Recognition of RuvA by a nanobody

The nanobody covered a stretch of the bacterial Holliday junction branch migration subunit RuvA that ran from an exposed strand and an acidic loop across several neighbouring helices. Its CDR1 and CDR2 loops lay along the strand, while the long CDR3 reached the helices. All structures and outcomes here were computed rather than measured, so every statement about binding is a prediction.

Target sequence: MIAFLEGTVQNKPEKALIINVGGMGYLVQVPEIVWTETEIGEAISLYIHTHVREDDLSLFGFPTLSDLTFFKQLISVSGIGPKTGLEFFNTNTSIIKGAILSSDIAILSRTPGIGKKTAERMILELRSKIDPNEVEQRTHGHITENIDEDAMDALMSLGYSRGQVYRVLAKAGEAFENTEDCIKYFLQNV

Starting nanobody: QVQLVESGGGLVQPGGSLRLSCAASGSISNIKRSGWYRQAPGKQRELVAHIYVNGRADYADSVKGRFTISRDNAKNTVYLQMNSLKPEDTAVYYCNEERRIFEYLSYYPPSIETSWGQGTQVTVSS

Modelled complex:
């Protein structure tokens, strides 16, 4: 089985990356955010779930072992296959984990392919496996959701990445009154 | 934290050549791209060239045809060959490395962390 790949992005077919590892190309299905944010030619490391059926071998890749662990937990639930499991990564997975801990069927059912019965199974089977600290320790996520997009666009035009801007601005602990103050704070703290 | 060490700067006559090196600590895992920037006195830092791990490179218009960026992945080292140097190329040259951070997909959008070297002076004068 394949558990980890490190290589360069050769190509980006729909919903997948072809990862060149020493001249061998691996077709790896990835979350949409990974696909969107990855460029041809860059280095990438992914933790892999090898999914084998009688007539199919598919690879599913995640940037962290924690993401792969959660993916394996999701697909262990009856009614959740690997493609459906990937759909949960199109949303901030802390929201999904929080919904499992709080028994919020409505949030879980927003994921395509997930009905009430499957959501109930997720809650029953996964609640004890979710670490509450993975949900509750993230005040940063709340702050980054309120970032001034005009400031973000301006800072990205200067060559900073969206994530770098989030990390620096999250240190402020409160919202800025205007775009100028936001940009000034970032430039002083980068 | 990735550490970057530039070398190869110095004083050179117009029309001369220099080769800059940027040795980076750590593996090439999750490197988006590496680059050289320069900053002349009283001016903003500007891009000179980028290179990806697979060797794809992009250049600023002002250096196309004169400068060549390359990399040695086994050594995690990036080079800038500078030919036909002009007085206006005088600057402190900085290397950088951009890495994708997917850690905390639960809490952050994916991001790029940028590391910078200390800089190496290039002076082109007669």
């Amino acid at each position: 089985m394949i558990a980890f790949l490190e290589g360069t992005v050769q190509n980006k077919p729909e919903k997948a990356l072809i990862i060149n590892v020493g001249g061998m190309g691996y077709l790896v299905q990835v979350p949409e955010i990974v696909w969107t944010e990855t460029e041809i030619g860059e280095a990438i490391s992914l933790y892999i779930h090898t999914h084998v059926r009688e007539d199919d071998l598919s690879l599913f890749g995640f940037p962290t072992l924690s993401d792969l662990t959660f993916f394996k937990q999701l697909i262990s639930v009856s009614g959740i296959g690997p493609k459906t499991g990937l759909e949960f990564f199109n949303t901030n997975t802390s929201i999904i984990k929080g919904a499992i801990l709080s028994s919020d069927i409505a949030i879980l059912s927003r994921t395509p392919g997930i009905g009430k019965k499957t959501a109930e199974r997720m809650i029953l089977e996964l609640r004890s496996k979710i670490d509450p600290n993975e949900v509750e320790q993230r005040t940063h996520g709340h702050i980054t959701e309120n970032i001034d997009e005009d400031a973000m666009d301006a800072l990205m035009s200067l060559g900073y990445s969206r994530g770098q801007v989030y990390r620096v601005l999250a240190k402020a602990g409160e919202a800025f009154e205007n775009t100028e103050d936001c940009i000034k704070y970032f430039l002083q703290n980068v | 934290q990735v550490q970057l060490v530039e070398s190869g700067g110095g004083l050179v006559q117009p029309g001369g050549s220099l080769r800059l090196s940027c040795a980076a600590s750590g593996s090439i895992s999750n490197i988006k791209r590496s680059g050289w920037y320069r900053q002349a006195p009283g001016k903003q830092r500007e891009l000179v060239a980028h290179i990806y791990v697979n060797g794809r490179a992009d250049y600023a218009d002002s250096v196309k045809g004169r400068f060549t960026i390359s990399r040695d992945n086994a050594k995690n080292t990036v080079y800038l060959q500078m030919n036909s140097l002009k007085p206006e190329d005088t600057a402190v040259y900085y290397c950088n490395e951009e890495r994708r951070i997917f850690e905390y997909l639960s809490y952050y959008p994916p991001s790029i962390e940028t590391s910078w070297g200390q800089g190496t002076q290039v002076t082109v004068s007669s």

Numbering is sequential along each chain and follows no antibody scheme. Each step was compared with the baseline, the best design up to that point. Substituted residues belong to the binder, and their contact partners to RuvA.

Step 1. Y107P replaced a CDR3 tyrosine that lay against target Ser94 and Arg138 and hydrogen-bonded to the Glu134 backbone. The predicted effect was strongly negative. No reliable binding mode emerged, perhaps because proline both removed the phenol and constrained the loop.

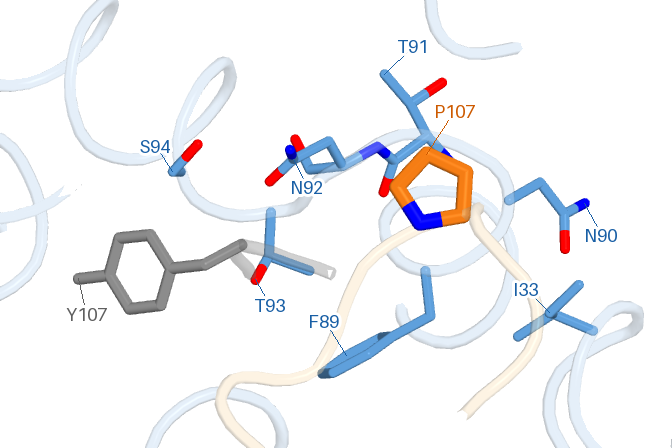
Y107P near target Asn92, Thr93 and Ser94, with the old side chain gray, the new one orange and target residues blue. Each close-up shows one of several predicted models, with close polar atoms joined by dashes; some don't hold up in repeat predictions, and the text doesn't count them.

Step 2. Y108K/I112F changed two CDR3 residues: Tyr108 had no consistent partner, while Ile112 touched target Ser161 and bonded to it through its backbone. Together they had a large negative predicted effect. The complex could not be modelled with confidence, and neither substitution could be singled out.

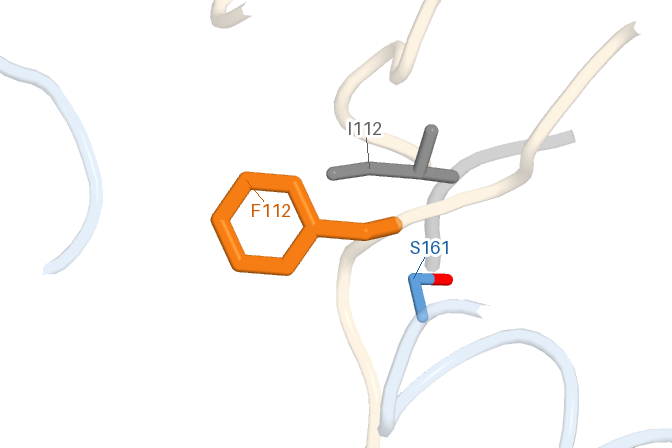
I112F beside target Ser161.

Step 3. P110R exchanged a CDR3 proline that rested on target Ile33 and Glu37. The predicted effect was neutral, and the baseline was retained. Arginine found no regular partner, and the binder shifted, its Leu105 leaving target Pro63 and Asp67 while its Tyr52 settled against Glu39. The proline appeared replaceable in this design.

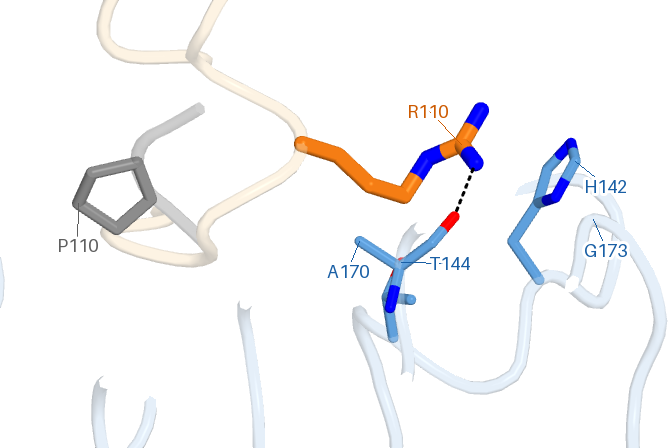
P110R with target His142, Thr144, Ala170 and Gly173.

Step 4. Y52R/R100H altered both residues facing the acidic patch from CDR2 and CDR3. Tyr52 had hydrogen-bonded to target Glu39 and covered Gly41, and Arg100 had formed salt bridges with Glu37 and Glu42. The predicted effect proved negative, and the binder's placement became uncertain. Histidine, shorter and mostly uncharged, would be a poor stand-in for arginine among glutamates, though either change could have contributed.

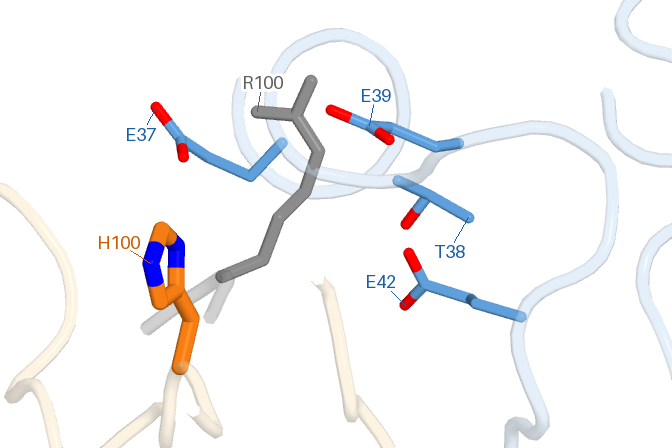
R100H among target Glu37, Thr38, Glu39 and Glu42.

Step 5. Y52H changed only the CDR2 tyrosine that met target Glu39 and Gly41. A strongly negative predicted effect followed, with no dependable model of the complex. Glycine leaves its backbone exposed, and a broad tyrosine ring may have covered it better than a small, polar imidazole.

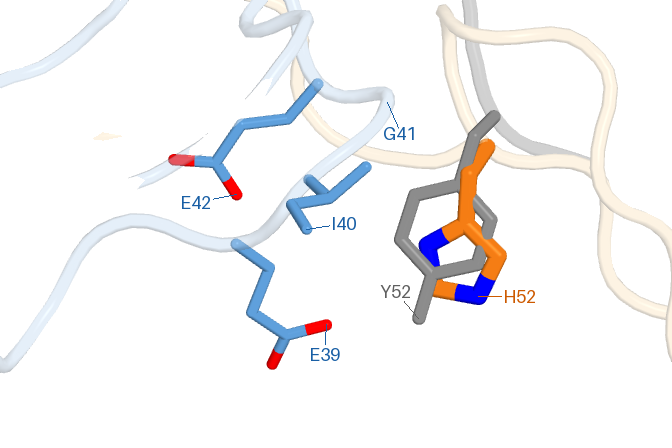
Y52H beside target Glu39, Ile40, Gly41 and Glu42.

Step 6. L105I moved the branch point of a CDR3 side chain that touched target Ile33, Pro63 and Asp67. The predicted effect was negligible, leaving the baseline in place. Isoleucine kept only the Asp67 contact, while binder Glu103 gained a salt bridge to target Arg167. Either these changes balanced or leucine's packing had mattered little.

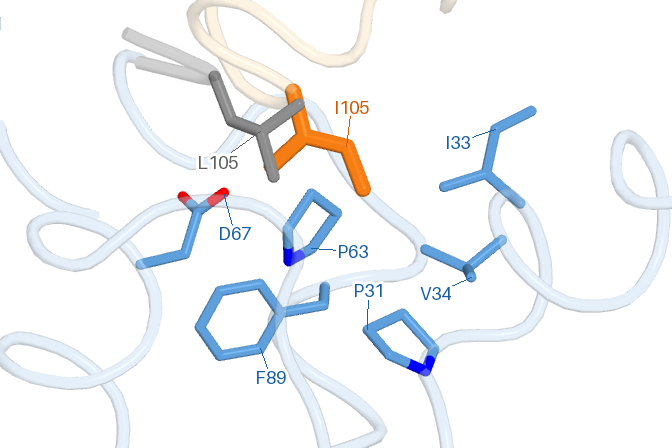
L105I near target Ile33, Pro63 and Asp67.

Step 7. I112Y placed a phenol on the CDR3 residue that met target Ser161. For this single change the predicted effect was sharply negative, and no convincing arrangement was found. Taken with step 2, it suggested that an aromatic ring was hard to accommodate here.

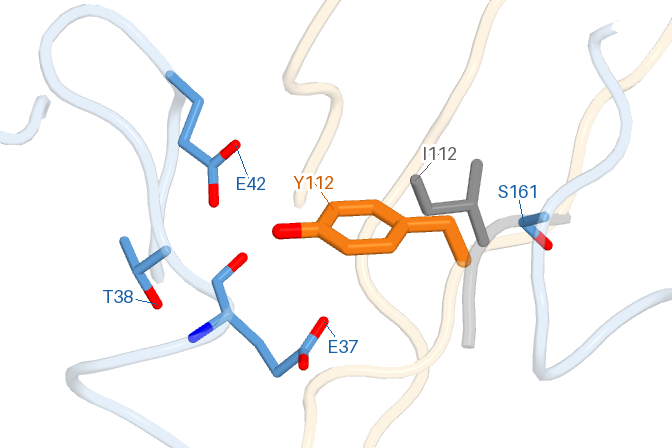
I112Y with target Glu37, Thr38, Glu42 and Ser161.

Step 8. V53A/I101N shortened a CDR2 valine that touched target Thr8 and Ala43 and paired its backbone with Gly41, and replaced a CDR3 isoleucine lying against Arg167. The pair's predicted effect was heavily negative. The binder had no well-defined position, possibly because it had surrendered nonpolar surface at both sites.

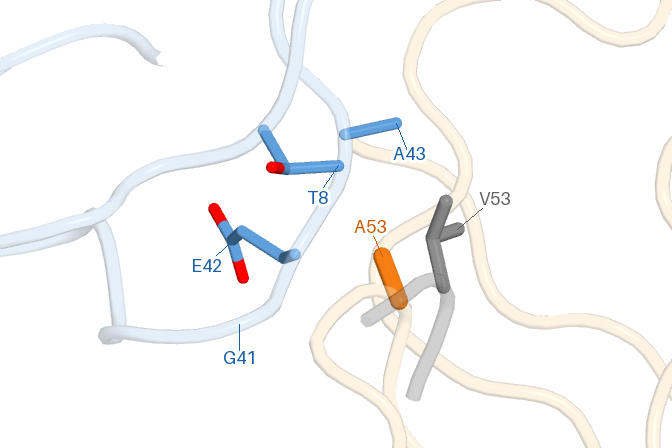
V53A beside target Thr8, Gly41, Glu42 and Ala43.

Step 9. E103R/I112V reversed the charge of a CDR3 residue that only grazed target Thr64 and trimmed the isoleucine at Ser161. The predicted effect was essentially nil, so the baseline stood. Arg103 remained peripheral and Val112 made no lasting contact, suggesting that the Ser161 interaction was dispensable.

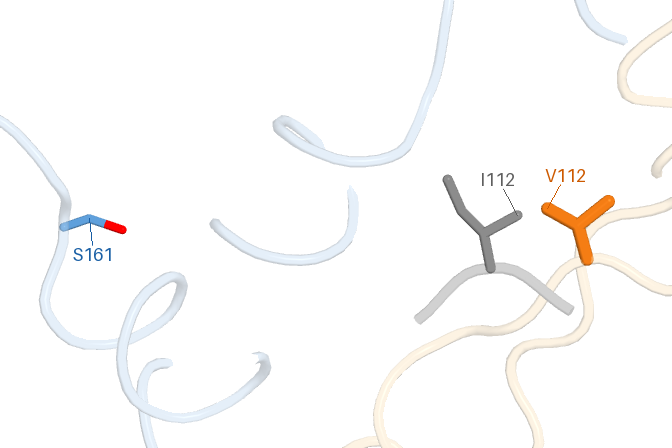
I112V beside target Ser161.

Step 10. Y104D/S111T replaced a CDR3 tyrosine without a regular partner and a serine that touched target Gly163 and hydrogen-bonded to Arg167. Here the predicted effect was positive, and the variant became the baseline. Asp104 brushed Thr64, Ser66 and Asp67, while Thr111 rested on Gln164. These modest contacts did not explain the gain.

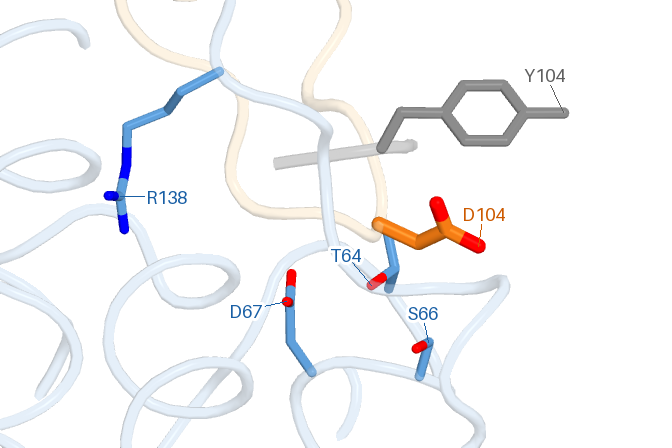
Y104D near target Thr64, Ser66, Asp67 and Arg138.

Step 11. S29N/R56G changed a CDR1 serine that now touched target Glu6 and bonded through its backbone to Ser45, and a CDR2 arginine that skimmed Glu39 and Ile40. The predicted effect was negative. Asn29 gained a hydrogen bond to Glu6 but lost the one to Ser45, and Gly56 had no steady partner. Removing a positive charge beside the acidic loop may also have been costly.

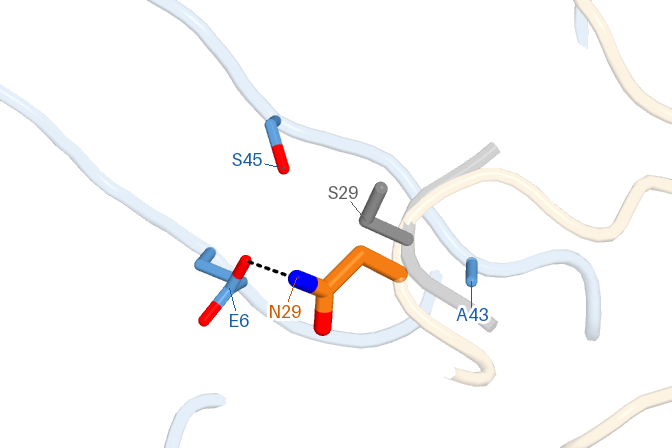
S29N with target Glu6, Ala43 and Ser45.

Step 12. S29M/I112L lengthened the same serine, at target Glu6 and Ser45, and replaced the isoleucine whose backbone bonded to Ser161. This combination had a negative predicted effect. Met29 still touched Glu6, but both backbone bonds disappeared. Since the Ser161 bond had gone without penalty in step 9, position 29 was the likelier, though unproven, cause.

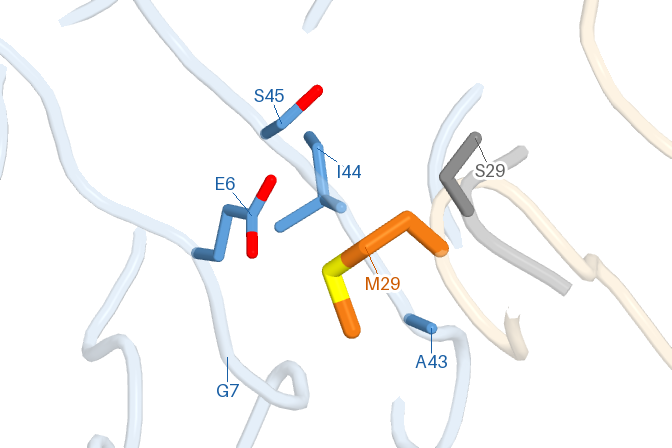
S29M near target Glu6, Ala43, Ile44 and Ser45.

Step 13. F102W/L105G enlarged the CDR3 ring lying on target Val34 and Pro63 and removed the side chain of Leu105, whose backbone then bonded to Thr93. The predicted effect was positive, and both were carried forward. The binder repositioned: Trp102 additionally reached Ile33, the Gly105 backbone bonded to Asp67, and binder Arg100 gained a salt bridge to Glu39. Indole may have filled the nonpolar patch more fully while glycine let the loop settle, but their contributions were not separated.

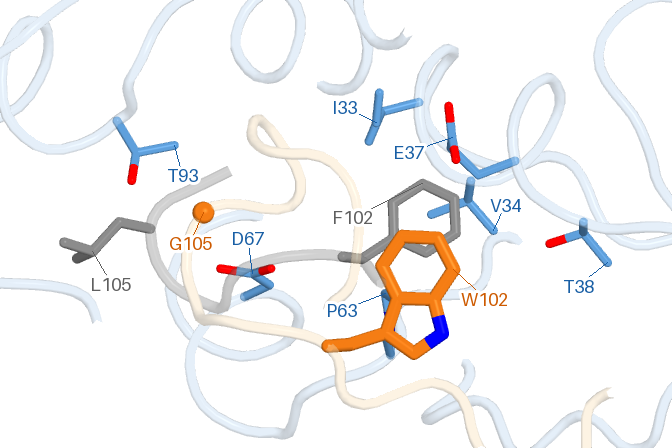
F102W/L105G with target Ile33, Val34, Pro63, Asp67 and Thr93.

Step 14. I28L altered a CDR1 residue that made only glancing contact with target Ala43. With a positive predicted effect, it became the baseline. Leu28 had no consistent partner, so its influence was probably indirect, through loop shape. Binder Asn30 now bonded to the Ser45 backbone and binder Val53 touched Glu42, whereas binder Ser29 lost its firm contacts and binder Lys32 its salt bridge to Glu39.

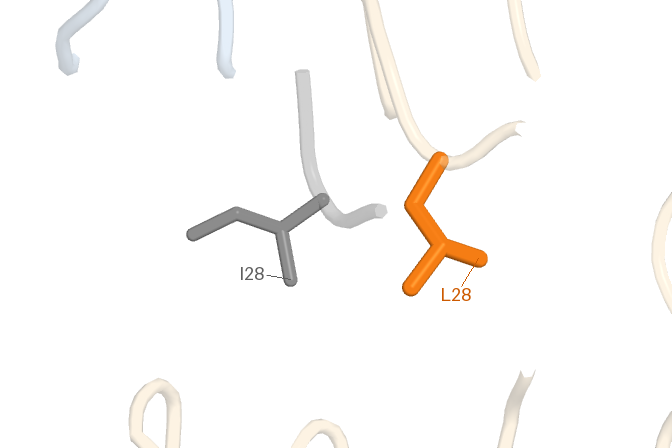
I28L, with no target residue near enough to be drawn.

Step 15. V53D/P109Y replaced the CDR2 valine on target Glu42 and Ala43 and a CDR3 proline nestled among Ile33, Glu37, Gly163 and Tyr166. The predicted effect came out negative. Asp53 kept the backbone bond to Gly41 and added a bond to Thr8, but brought negative charge beside Glu42. Tyr109 only brushed Ile33 and Glu37, and binder Ser106 lost its bonds to Asp67, suggesting a disturbed CDR3.

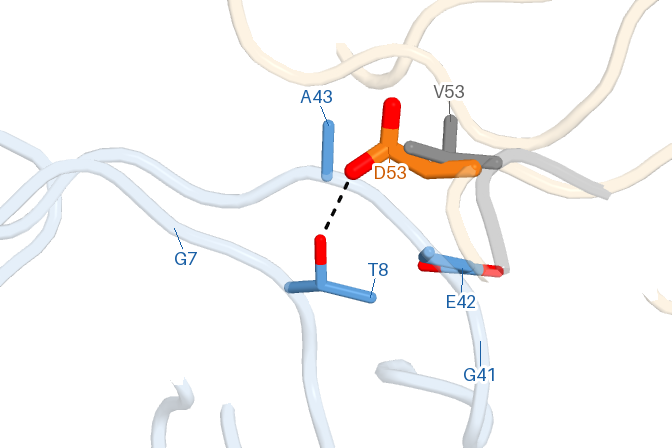
V53D beside target Thr8, Gly41, Glu42 and Ala43.

Step 16. N54Y/G105Q enlarged two residues whose backbones bonded to the target, Asn54 of CDR2 to Gly41 and Gly105 of CDR3 to Asp67. Their joint predicted effect was negative. Tyr54 kept its bond and also reached Thr8, but Gln105 traded Asp67 for Ser94, and binder Asp104 lost a hydrogen bond to Thr64. The rearranged CDR3 may have had little room for glutamine.

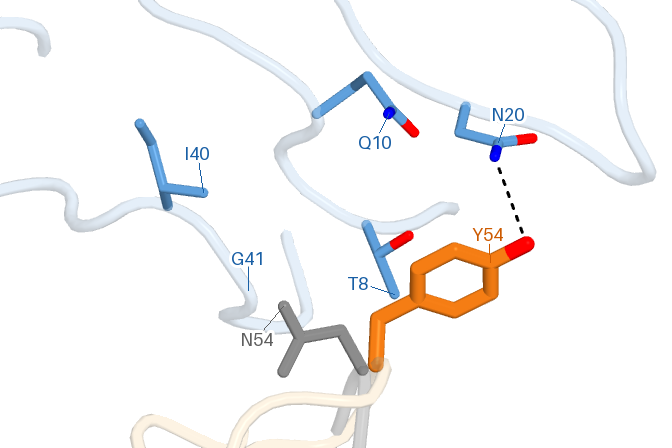
N54Y near target Thr8, Gln10, Ile40 and Gly41.

Step 17. S29G/S106Q changed the CDR1 serine, by now only skirting target Glu6 and Ser45, and a CDR3 serine that touched Pro31 and bonded to Asp67 through backbone and side chain. A negative predicted effect resulted. Gly29 stayed marginal, Gln106 lost the Asp67 bonds, and binder Tyr107 and Tyr108 lost theirs to Glu149 and Asn92. Glutamine was probably too long to replace the closely held hydroxyl.

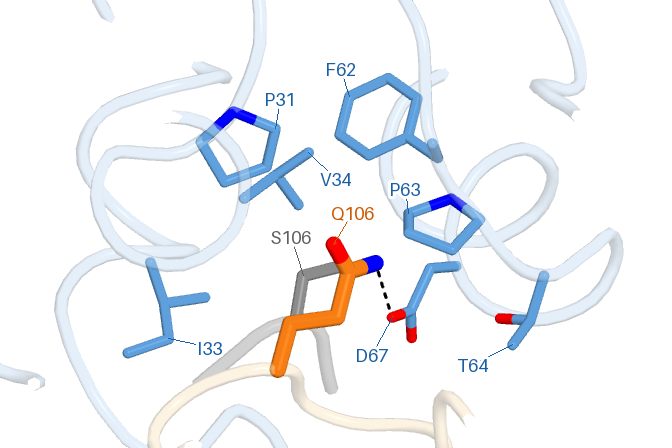
S106Q among target Pro31, Ile33, Pro63 and Asp67.

Step 18. D104E/Y107E replaced two CDR3 residues. Asp104 had hydrogen-bonded to target Thr64 despite lying near the like-charged Asp67, and Tyr107 had lain against Asn90, Thr91, Asn92, Arg162 and Tyr166 while bonding to Glu149. The predicted effect was negative. Glu104 touched Ser66 instead, and Glu107 turned to His142. Vacating the tyrosine's broad site seemed the likelier cause.

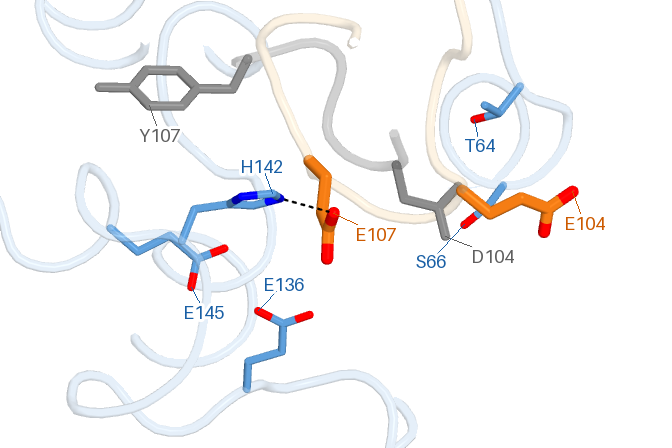
D104E/Y107E with target Thr64, Ser66 and His142.

The best design was that of step 14, carrying I28L/F102W/Y104D/L105G/S111T. Its predicted effect relative to the start was strongly positive, and its interface was modelled with confidence.

Final nanobody: QVQLVESGGGLVQPGGSLRLSCAASGSLSNIKRSGWYRQAPGKQRELVAHIYVNGRADYADSVKGRFTISRDNAKNTVYLQMNSLKPEDTAVYYCNEERRIWEDGSYYPPTIETSWGQGTQVTVSS

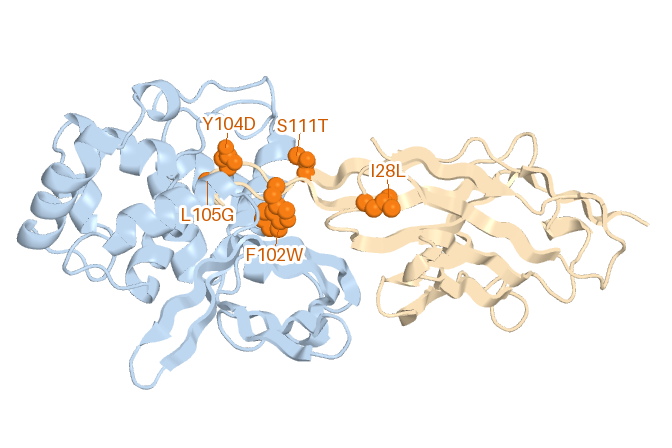
The final complex, with RuvA pale blue, the nanobody pale orange and the substituted side chains as orange spheres.

Along RuvA's strand, the predictions favored backbone pairing of binder Ile31, Val53 and Asn54 with target Ala43 and Gly41, with tyrosine at binder position 52 and valine at 53. At the acidic patch they favored binder Arg100, bridging target Glu39 and Glu42. Toward the helices, the preferred CDR3 set a large aromatic at 102 on target Ile33, Val34 and Pro63, followed by small residues, Asp104, Gly105 and Ser106, bonding to target Thr64 and Asp67. Binder Tyr107 and Tyr108 supplied rings and hydrogen bonds around target Asn92 and Tyr166, and compact Pro109 fitted between helices.

The clearest choices to avoid, on these predictions, were histidine at binder position 52, proline at 107 and tyrosine at 112. Paired substitutions argued more tentatively against glutamine at 105 or 106, tyrosine at 109, and acidic residues at 53 or 107.